Biochemist: The target is a B12-binding N-terminal domain-containing protein from Alkalibaculum, and the binder is an antibody Fv, numbered sequentially along each chain.

Target: MIDYEGFSKALGKLHEEEALRLAHEFINSDPNEEEEKLFMKAAQNGIDTVAEQFEMRKYSVGELIYAKEILSQIMDMILPKMHAVES

Starting design: VH: QVQLVQSGAEVKKPGASVKVSCKASGYTFTDLNIHWVRQAPGQRLEWMGDINFDLDSSGYNQKFKGRVTITRDTSASTAYMELSSLRSEDTAVYYCARLRLKESHSWGQGTLVTVSS VL: DIVMTQSPLSLPVTPGEPASISCRSRQSPLFQFLSNRLAWYLQKPGQSPQLLIYKVSNRASGVPDRFSGSGSGTDFTLKISRVEAEDVGVYYCFQLLGDPATFGGGTKLEIK

Modelled complex:
């Protein structure tokens, strides 16, 4: 069972270990295209939270750098194994 | 729904200061940021700065070079913008606003500040 | 500062015709994953600004579906499928994640 809300929350709170663990569980579950779309939406929702925290002055540039690093690691982990998604 | 009501129009001389108030109502205090935006006659909107009510954390447009100070009084549900060392080019309508990039938003009615000799 | 350039500056339109307004950022955002933090405001004559579109393409509550937003990266567009008389005013794009936050220069929409 893919925990989309848990992943969004972990990413938005910059809980690196939990976000990476959930991304790993997702990609190793052999997800179908719908599950992949839902996971990418969950990632976007987590990133929207990071942006909101920065806009509200609860996060600073340091948190944005950290979020970028976490997201980069997640994408390096999952994109090679996902179905073709044109950007 | 959040409502923002500003203090009335002001006429000031060059070199003086002005302090505009913005009273917020119809909301809970969590996650409230108040932004200040001005508009000179016939000109574009210009962001001046903002404040997070809970953290008492503020940020400023450096164009104003420390002439602007944004504060709040949580017991009065009011934000303040003070602009010092006024010049004639500071004549503008000053707005307070809730500018979150979310569905809902609020703008005050605007406060005309006129700076003339 | 992130400079937001709008075009056209003045847009006379016949009622019922479409309108399109461009907003272009001079710089890419510092973090590409935040590039969707763009809003459109309308300031009707004699009024405070009002939100039309947030996060590029989401209509604010009460905004008619003839308004749509699109774009990515540094290039954004607001479209009105059929202009009505009530649509007159000045349209501004706005970004909040640069330091400072900035508005575009505005586009004045008028009825021909």
């Amino acid at each position: 069972m893919i925990d989309y809300e848990g992943f969004s929350k972990a990413l938005g709170k910059l809980h690196e270990e939990e976000a990476l663990r959930l991304a790993h569980e997702f990609i190793n579950s052999d997800p179908n295209e719908e599950e992949e779309k839902l996971f990418m939406k969950a990632a976007q929702n987590g990133i929207d939270t990071v942006a909101e925290q920065f806009e509200m002055r609860k996060y600073s540039v340091g948190e944005l750098i950290y979020a970028k690093e976490i997201l980069s690691q997640i994408m390096d982990m999952i994109l090679p194994k996902m179905h073709a998604v044109e950007s | 729904q959040v409502q923002l009501v500003q203090s009335g129009a002001e006429v000031k001389k060059p070199g003086a200061s002005v302090k505009v108030s913005c009273k917020a109502s119809g909301y809970t205090f969590t996650d409230l940021n108040i932004h200040w935006v001005r508009q000179a006659p016939g000109q574009r909107l210009e962001w001046m700065g903002d404040i997070n009510f809970d953290l008492d954390s503020s940020g400023y447009n450096q164009k104003f070079k420390g002439r602007v100070t944004i504060t709040r009084d949580t017991s009065a549900s009011t934000a303040y913008m003070e602009l010092s060392s006024l010049r004639s080019e500071d004549t503008a309508v000053y707005y307070c606003a809730r500018l979150r990039l979310k569905e809902s938003h609020s703008w005050g009615q605007g406060t005309l500040v006129t700076v003339s000799s | 500062d992130i400079v937001m350039t709008q075009s056209p500056l003045s847009l006379p339109v016949t009622p019922g015709e479409p309108a399109s307004i461009s907003c272009r950022s001079r710089q890419s955002p510092l973090f590409q994953f935040l590039s969707n933090r763009l809003a459109w405001y309308l300031q009707k004559p004699g009024q405070s600004p009002q939100l039309l579109i947030y996060k590029v393409s989401n209509r604010a509550s009460g905004v008619p579906d003839r308004f749509s937003g699109s774009g990515s990266g540094t290039d954004f567009t607001l479209k009105i499928s059929r202009v009505e008389a009530e649509d007159v005013g000045v349209y501004y794009c706005f970004q909040l994640l640069g330091d400072p936050a900035t508005f575009g220069g505005g586009t004045k929409l008028e009825i021909k």

How does the antibody sit?

Structural biologist: Every structure and binding change here is a computed prediction, not an observation. The light chain covers a helical face: light F31, F33 and L34 lie against target I47, A51, L64, I65 and K68, while light R37 forms salt bridges with target D48 and E55. The heavy chain holds target M56 and the following loop, pairing heavy D50 with target R57 and heavy D31 with target K58.

Biochemist: With that as the parent, what do heavy D50E, heavy L101I and light N36Q do?

Structural biologist: They are predicted to impair binding greatly. Heavy E50 keeps the salt bridge to target R57, but heavy I101, branched nearer its backbone, only grazes target E55, where leucine rested. Light Q36 loses faint contacts, and light L34 leaves target A51. Looser packing may be responsible.

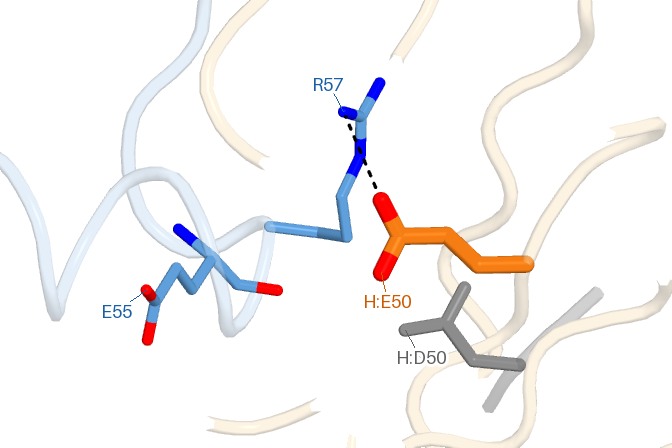
Heavy D50E near target E55 and R57, with the old side chain gray, the new orange and target residues blue. These views use one predicted model apiece and draw its polar contacts as dashes; the text counts only contacts that most of the models share.

Biochemist: And heavy S57W, heavy L101F and light L34F?

Structural biologist: Predicted affinity decreases. Heavy W57 leans on target R57, and light F34 trades target A51 for I47, V50 and L64. However, heavy F101 hardly reaches target E55, and light F31 loses target I65 and K68. The added rings may disturb existing packing.

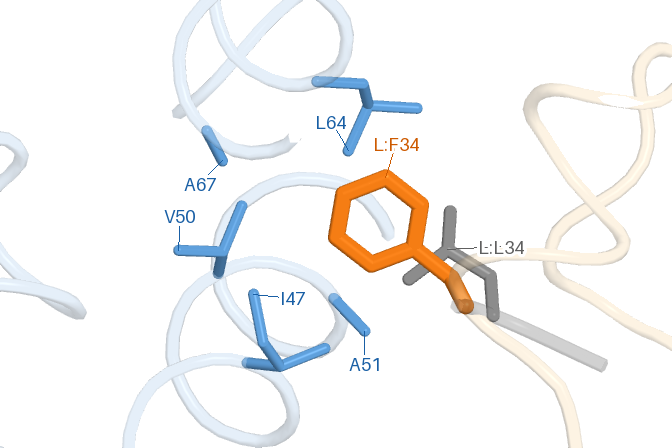
Light L34F with target I47, V50, A51 and L64.

Biochemist: What about heavy S57G with light F33I and L34Q?

Structural biologist: That design is far inferior by the score. Light I33 retains target I47 and K68, and heavy position 57 remains marginal. Light Q34 gives up target A51 and merely brushes Q44, suggesting that an amide suits this nonpolar spot poorly.

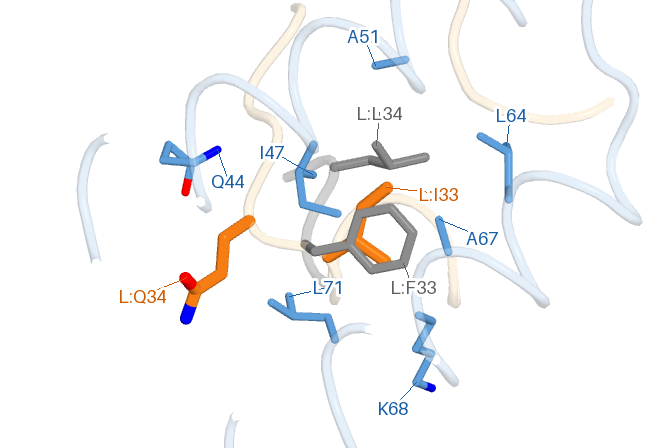
Light F33I and L34Q with target Q44, I47, A51 and K68.

Biochemist: Suppose heavy S57G comes with light L34E and R37L?

Structural biologist: This is expected to hurt badly. Light L37 cannot make arginine's salt bridges to target D48 and E55, light E34 finds no stable partner, and the antibody shifts. Removing a positive charge while adding a negative one probably clashes with this acidic helix.

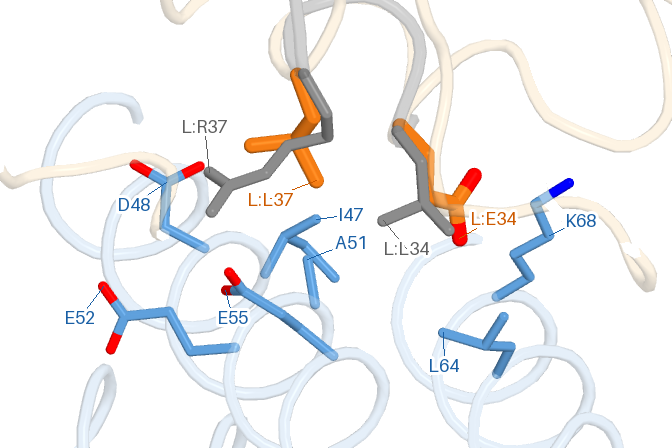
Light R37L and L34E with target D48, A51 and E55.

Biochemist: How do light F33I, N36K and L97W fare?

Structural biologist: They are predicted to be harmful. Light L97 rests on target F54 and E55, whereas tryptophan makes no lasting contact, perhaps being too bulky. Light I33 keeps target I47 but exchanges K68 for A67, and light K36 finds no target acid to pair with.

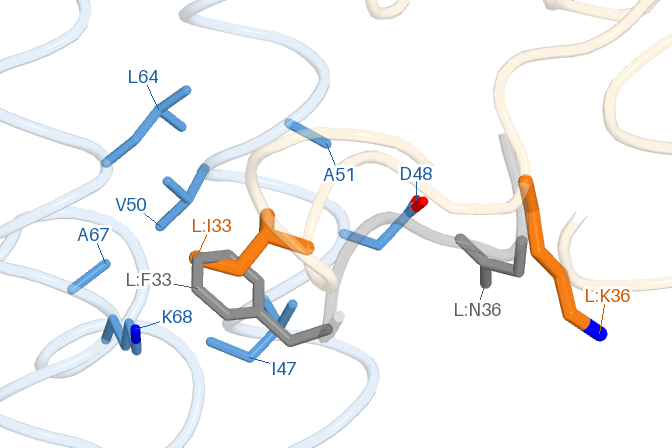
Light F33I and N36K with target I47, D48, A67 and K68.

Biochemist: What of heavy R100Y with light F33W and R37N?

Structural biologist: The design is inferior by the score. Light W33 spreads onto target A67 and L71, while heavy position 100 stays peripheral. Neutral light N37 loses the bridges to target D48 and E55, which plausibly outweighs the extra hydrophobic contact.

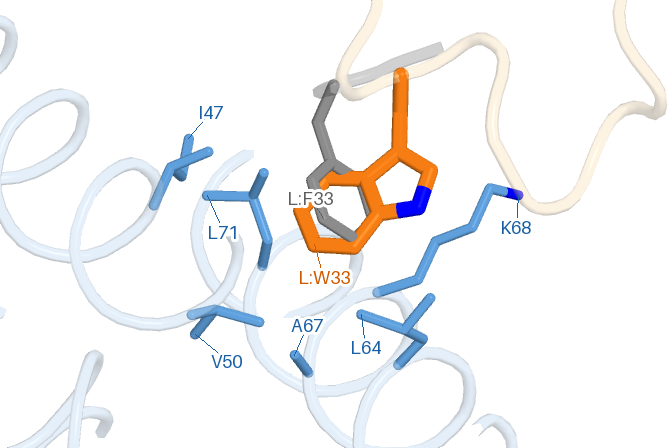
Light F33W with target I47, A67, K68 and L71.

Biochemist: And heavy S57D and S58N with light F31Y?

Structural biologist: These are predicted to impair binding. Both heavy positions still only skim target R57. Light F31 lies on target L64, I65 and K68, but tyrosine has no steady hold there, possibly because its hydroxyl is costly to bury.

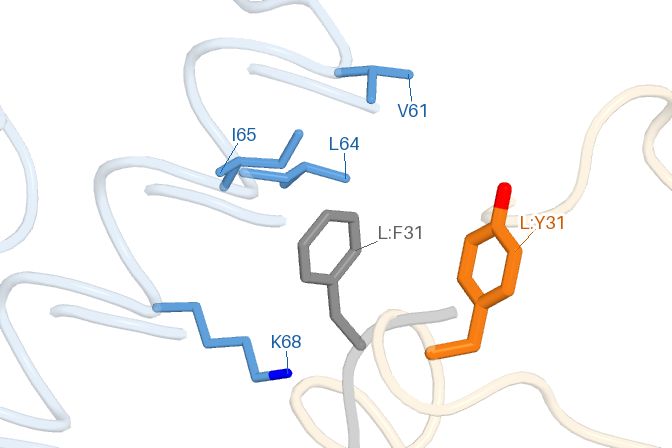
Light F31Y with target V61, L64, I65 and K68.

Biochemist: What happens with heavy S58F, light R37E and light L97P?

Structural biologist: Predicted affinity decreases sharply. No reliable pose emerges, so the new contacts are unknown. One inference is that light E37 repels target D48 and E55, the acids that arginine engages.

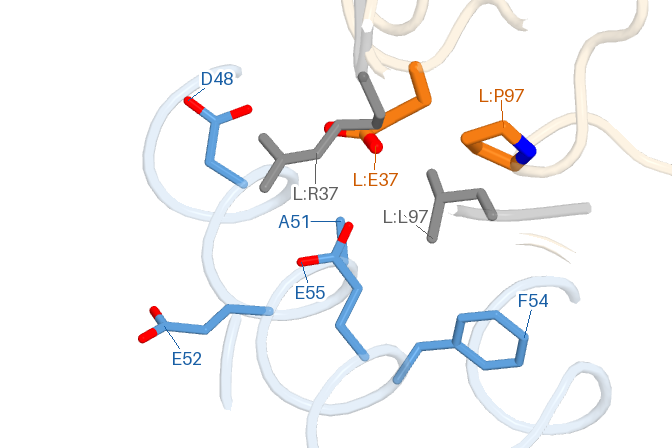
Light R37E and L97P with target D48, F54 and E55.

Biochemist: How about heavy D50E, L55F and G59W?

Structural biologist: The combination is expected to hurt. Heavy E50 still bridges to target R57, heavy W59 now presses against that arginine, and heavy F55 keeps leucine's contact with target K58. Light-chain packing rearranges, with light L97 leaving target F54, but the contacts offer no clear cause.

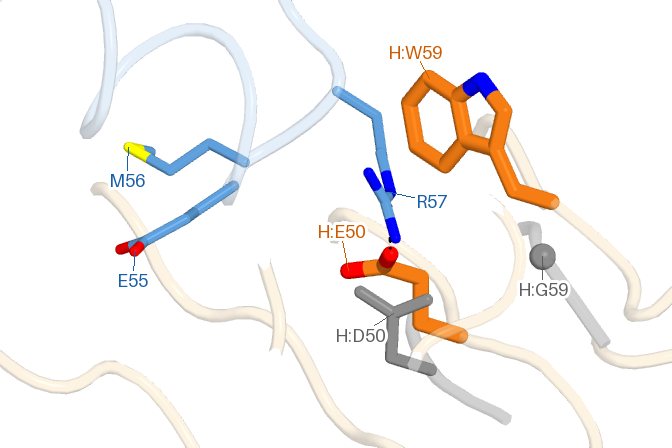
Heavy D50E and G59W with target E55, M56 and R57.

Biochemist: And heavy G59N with light L34A and R37Y?

Structural biologist: They are predicted to be very harmful. The antibody sits differently, with heavy N59 against target I65. Small light A34 loses target A51, and light Y37 offers a hydrogen bond to target D48 in place of the salt bridges, probably too little to anchor the original pose.

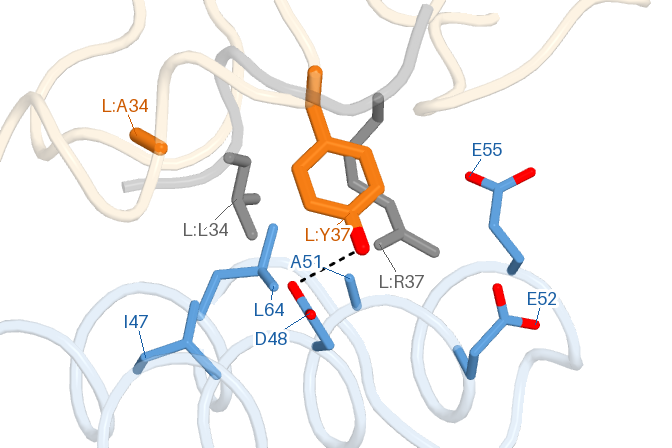
Light R37Y and L34A with target D48, A51 and E55.

Biochemist: What do heavy D50R, heavy L55Q and light L34F give?

Structural biologist: A design far inferior to the parent by the score. Its placement is too uncertain to read contacts from. Heavy R50 puts a positive charge where aspartate paired with target R57, so repulsion is a reasonable guess.

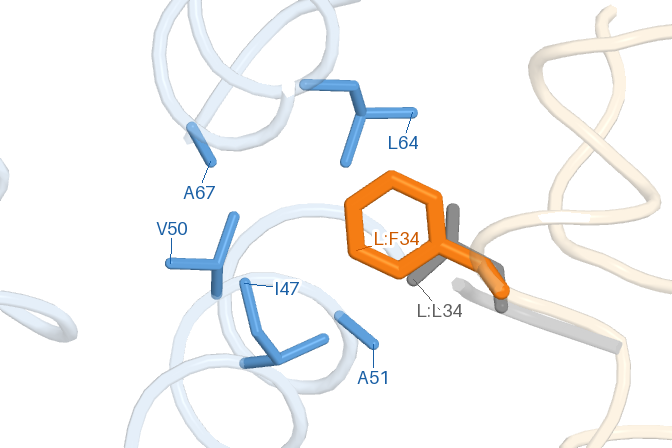
Light L34F with target I47, V50, A51 and L64.

Biochemist: What about heavy T28S, S57N and S58T?

Structural biologist: These are predicted to improve binding, and this design becomes the parent. Where serine only grazed target R57, heavy N57 lies against it and hydrogen-bonds to its backbone. Light D99 also gains a salt bridge to that arginine, although light L97 loses its packing. Heavy S28 has no steady contact and heavy T58 stays marginal, so the longer amide is a plausible contributor, though its effect is not isolated.

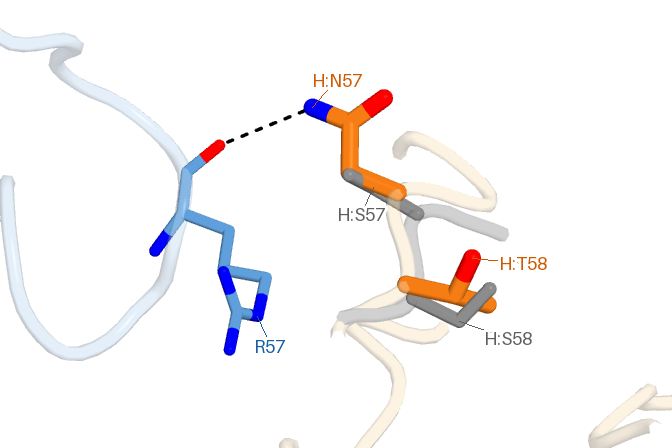
Heavy S57N and S58T with target R57.

Biochemist: On that parent, what do heavy D50N, heavy L101V and light R37M do?

Structural biologist: Predicted affinity decreases steeply. Heavy N50 hydrogen-bonds to target E55 and R57, heavy V101 meets target E52, and light M37 rests on target D48 and A51. Yet the salt bridges from heavy 50 and light 37 are gone. The new contacts apparently cannot compensate, even with heavy R100 now bridging to target E55.

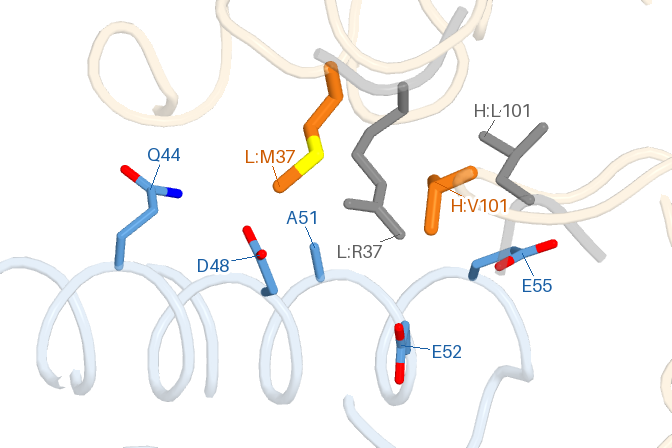
Light R37M and heavy L101V with target D48, A51, E52 and E55.

Biochemist: And heavy F29L, N57R and K102N?

Structural biologist: Together they are predicted to be harmless but no real help, so the parent stays. The new heavy arginine keeps the backbone hydrogen bond to target R57 and adds one to target K58, while heavy N102 loses the bridge to target E52. Gain and loss may cancel. Heavy position 29 remains off the interface.

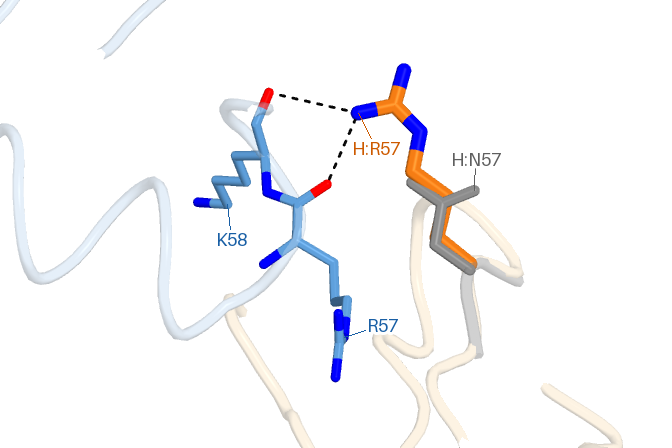
Heavy N57R with target R57 and K58.

Biochemist: How do heavy D54E, heavy L101M and light S35G fare?

Structural biologist: Predicted affinity increases, and these replacements are carried forward. Heavy E54 forms a salt bridge with target K58 that the shorter aspartate lacked, so reach may matter. Heavy M101 only brushes target E52 and E55. Light G35 makes no steady contact, but its flexibility may let the loop resettle: light L30, F31 and L34 gain target V61, F54 and L64 respectively, while light F31 leaves target V61, I65 and K68. No single replacement can take the credit.

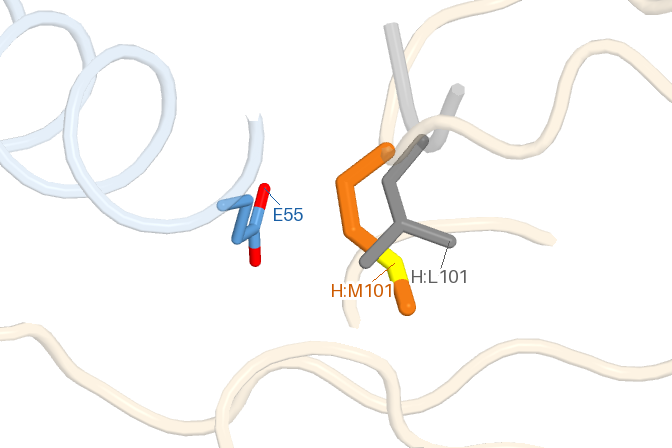
Heavy L101M with target E55.

Biochemist: Which design comes out best overall?

Structural biologist: That one, with predicted binding far better than the starting design's. It carries heavy T28S, D54E, S57N, S58T and L101M, plus light S35G.

Final design: VH: QVQLVQSGAEVKKPGASVKVSCKASGYSFTDLNIHWVRQAPGQRLEWMGDINFELDNTGYNQKFKGRVTITRDTSASTAYMELSSLRSEDTAVYYCARLRMKESHSWGQGTLVTVSS VL: DIVMTQSPLSLPVTPGEPASISCRSRQSPLFQFLGNRLAWYLQKPGQSPQLLIYKVSNRASGVPDRFSGSGSGTDFTLKISRVEAEDVGVYYCFQLLGDPATFGGGTKLEIK

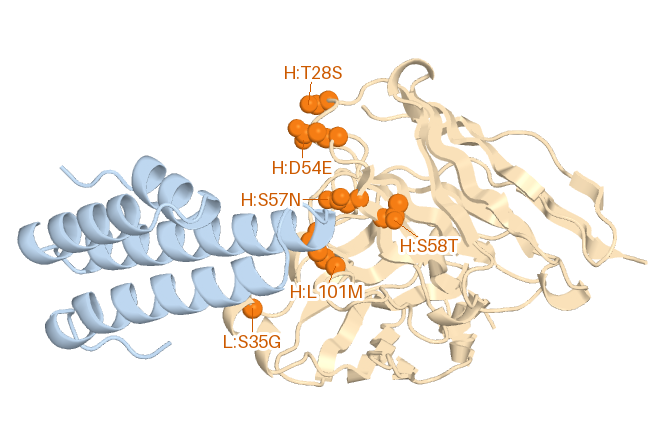
The final complex, with the target pale blue, the binder pale orange and side chains that differ from the start as orange spheres.

Biochemist: So what does this target want from a binder?

Structural biologist: The predictions favor matched charges beside a hydrophobic patch. On the acidic helix, light R37 pairs with target D48 and E55, light K55 with target D48, and heavy K102 with target E52. On the basic loop, they favor acids: heavy D50 and light D99 for target R57, and heavy E54 for target K58. The backbone around that loop takes hydrogen bonds from heavy N33, N52 and N57, with arginine apparently also workable at heavy 57. Nonpolar light L30, F31, F33, L34 and L97 cover target I47, A51, F54, V61 and L64.

The predictions argue against neutralizing or reversing light R37 or heavy D50, putting polar groups at light 31 or 34, and adding large rings merely to gain contact. Even the designs that keep the charge with heavy E50 fall behind. Because the replacements come in groups, these preferences are inferences, firmest where a pattern recurs, as it does in every design that gives up light R37.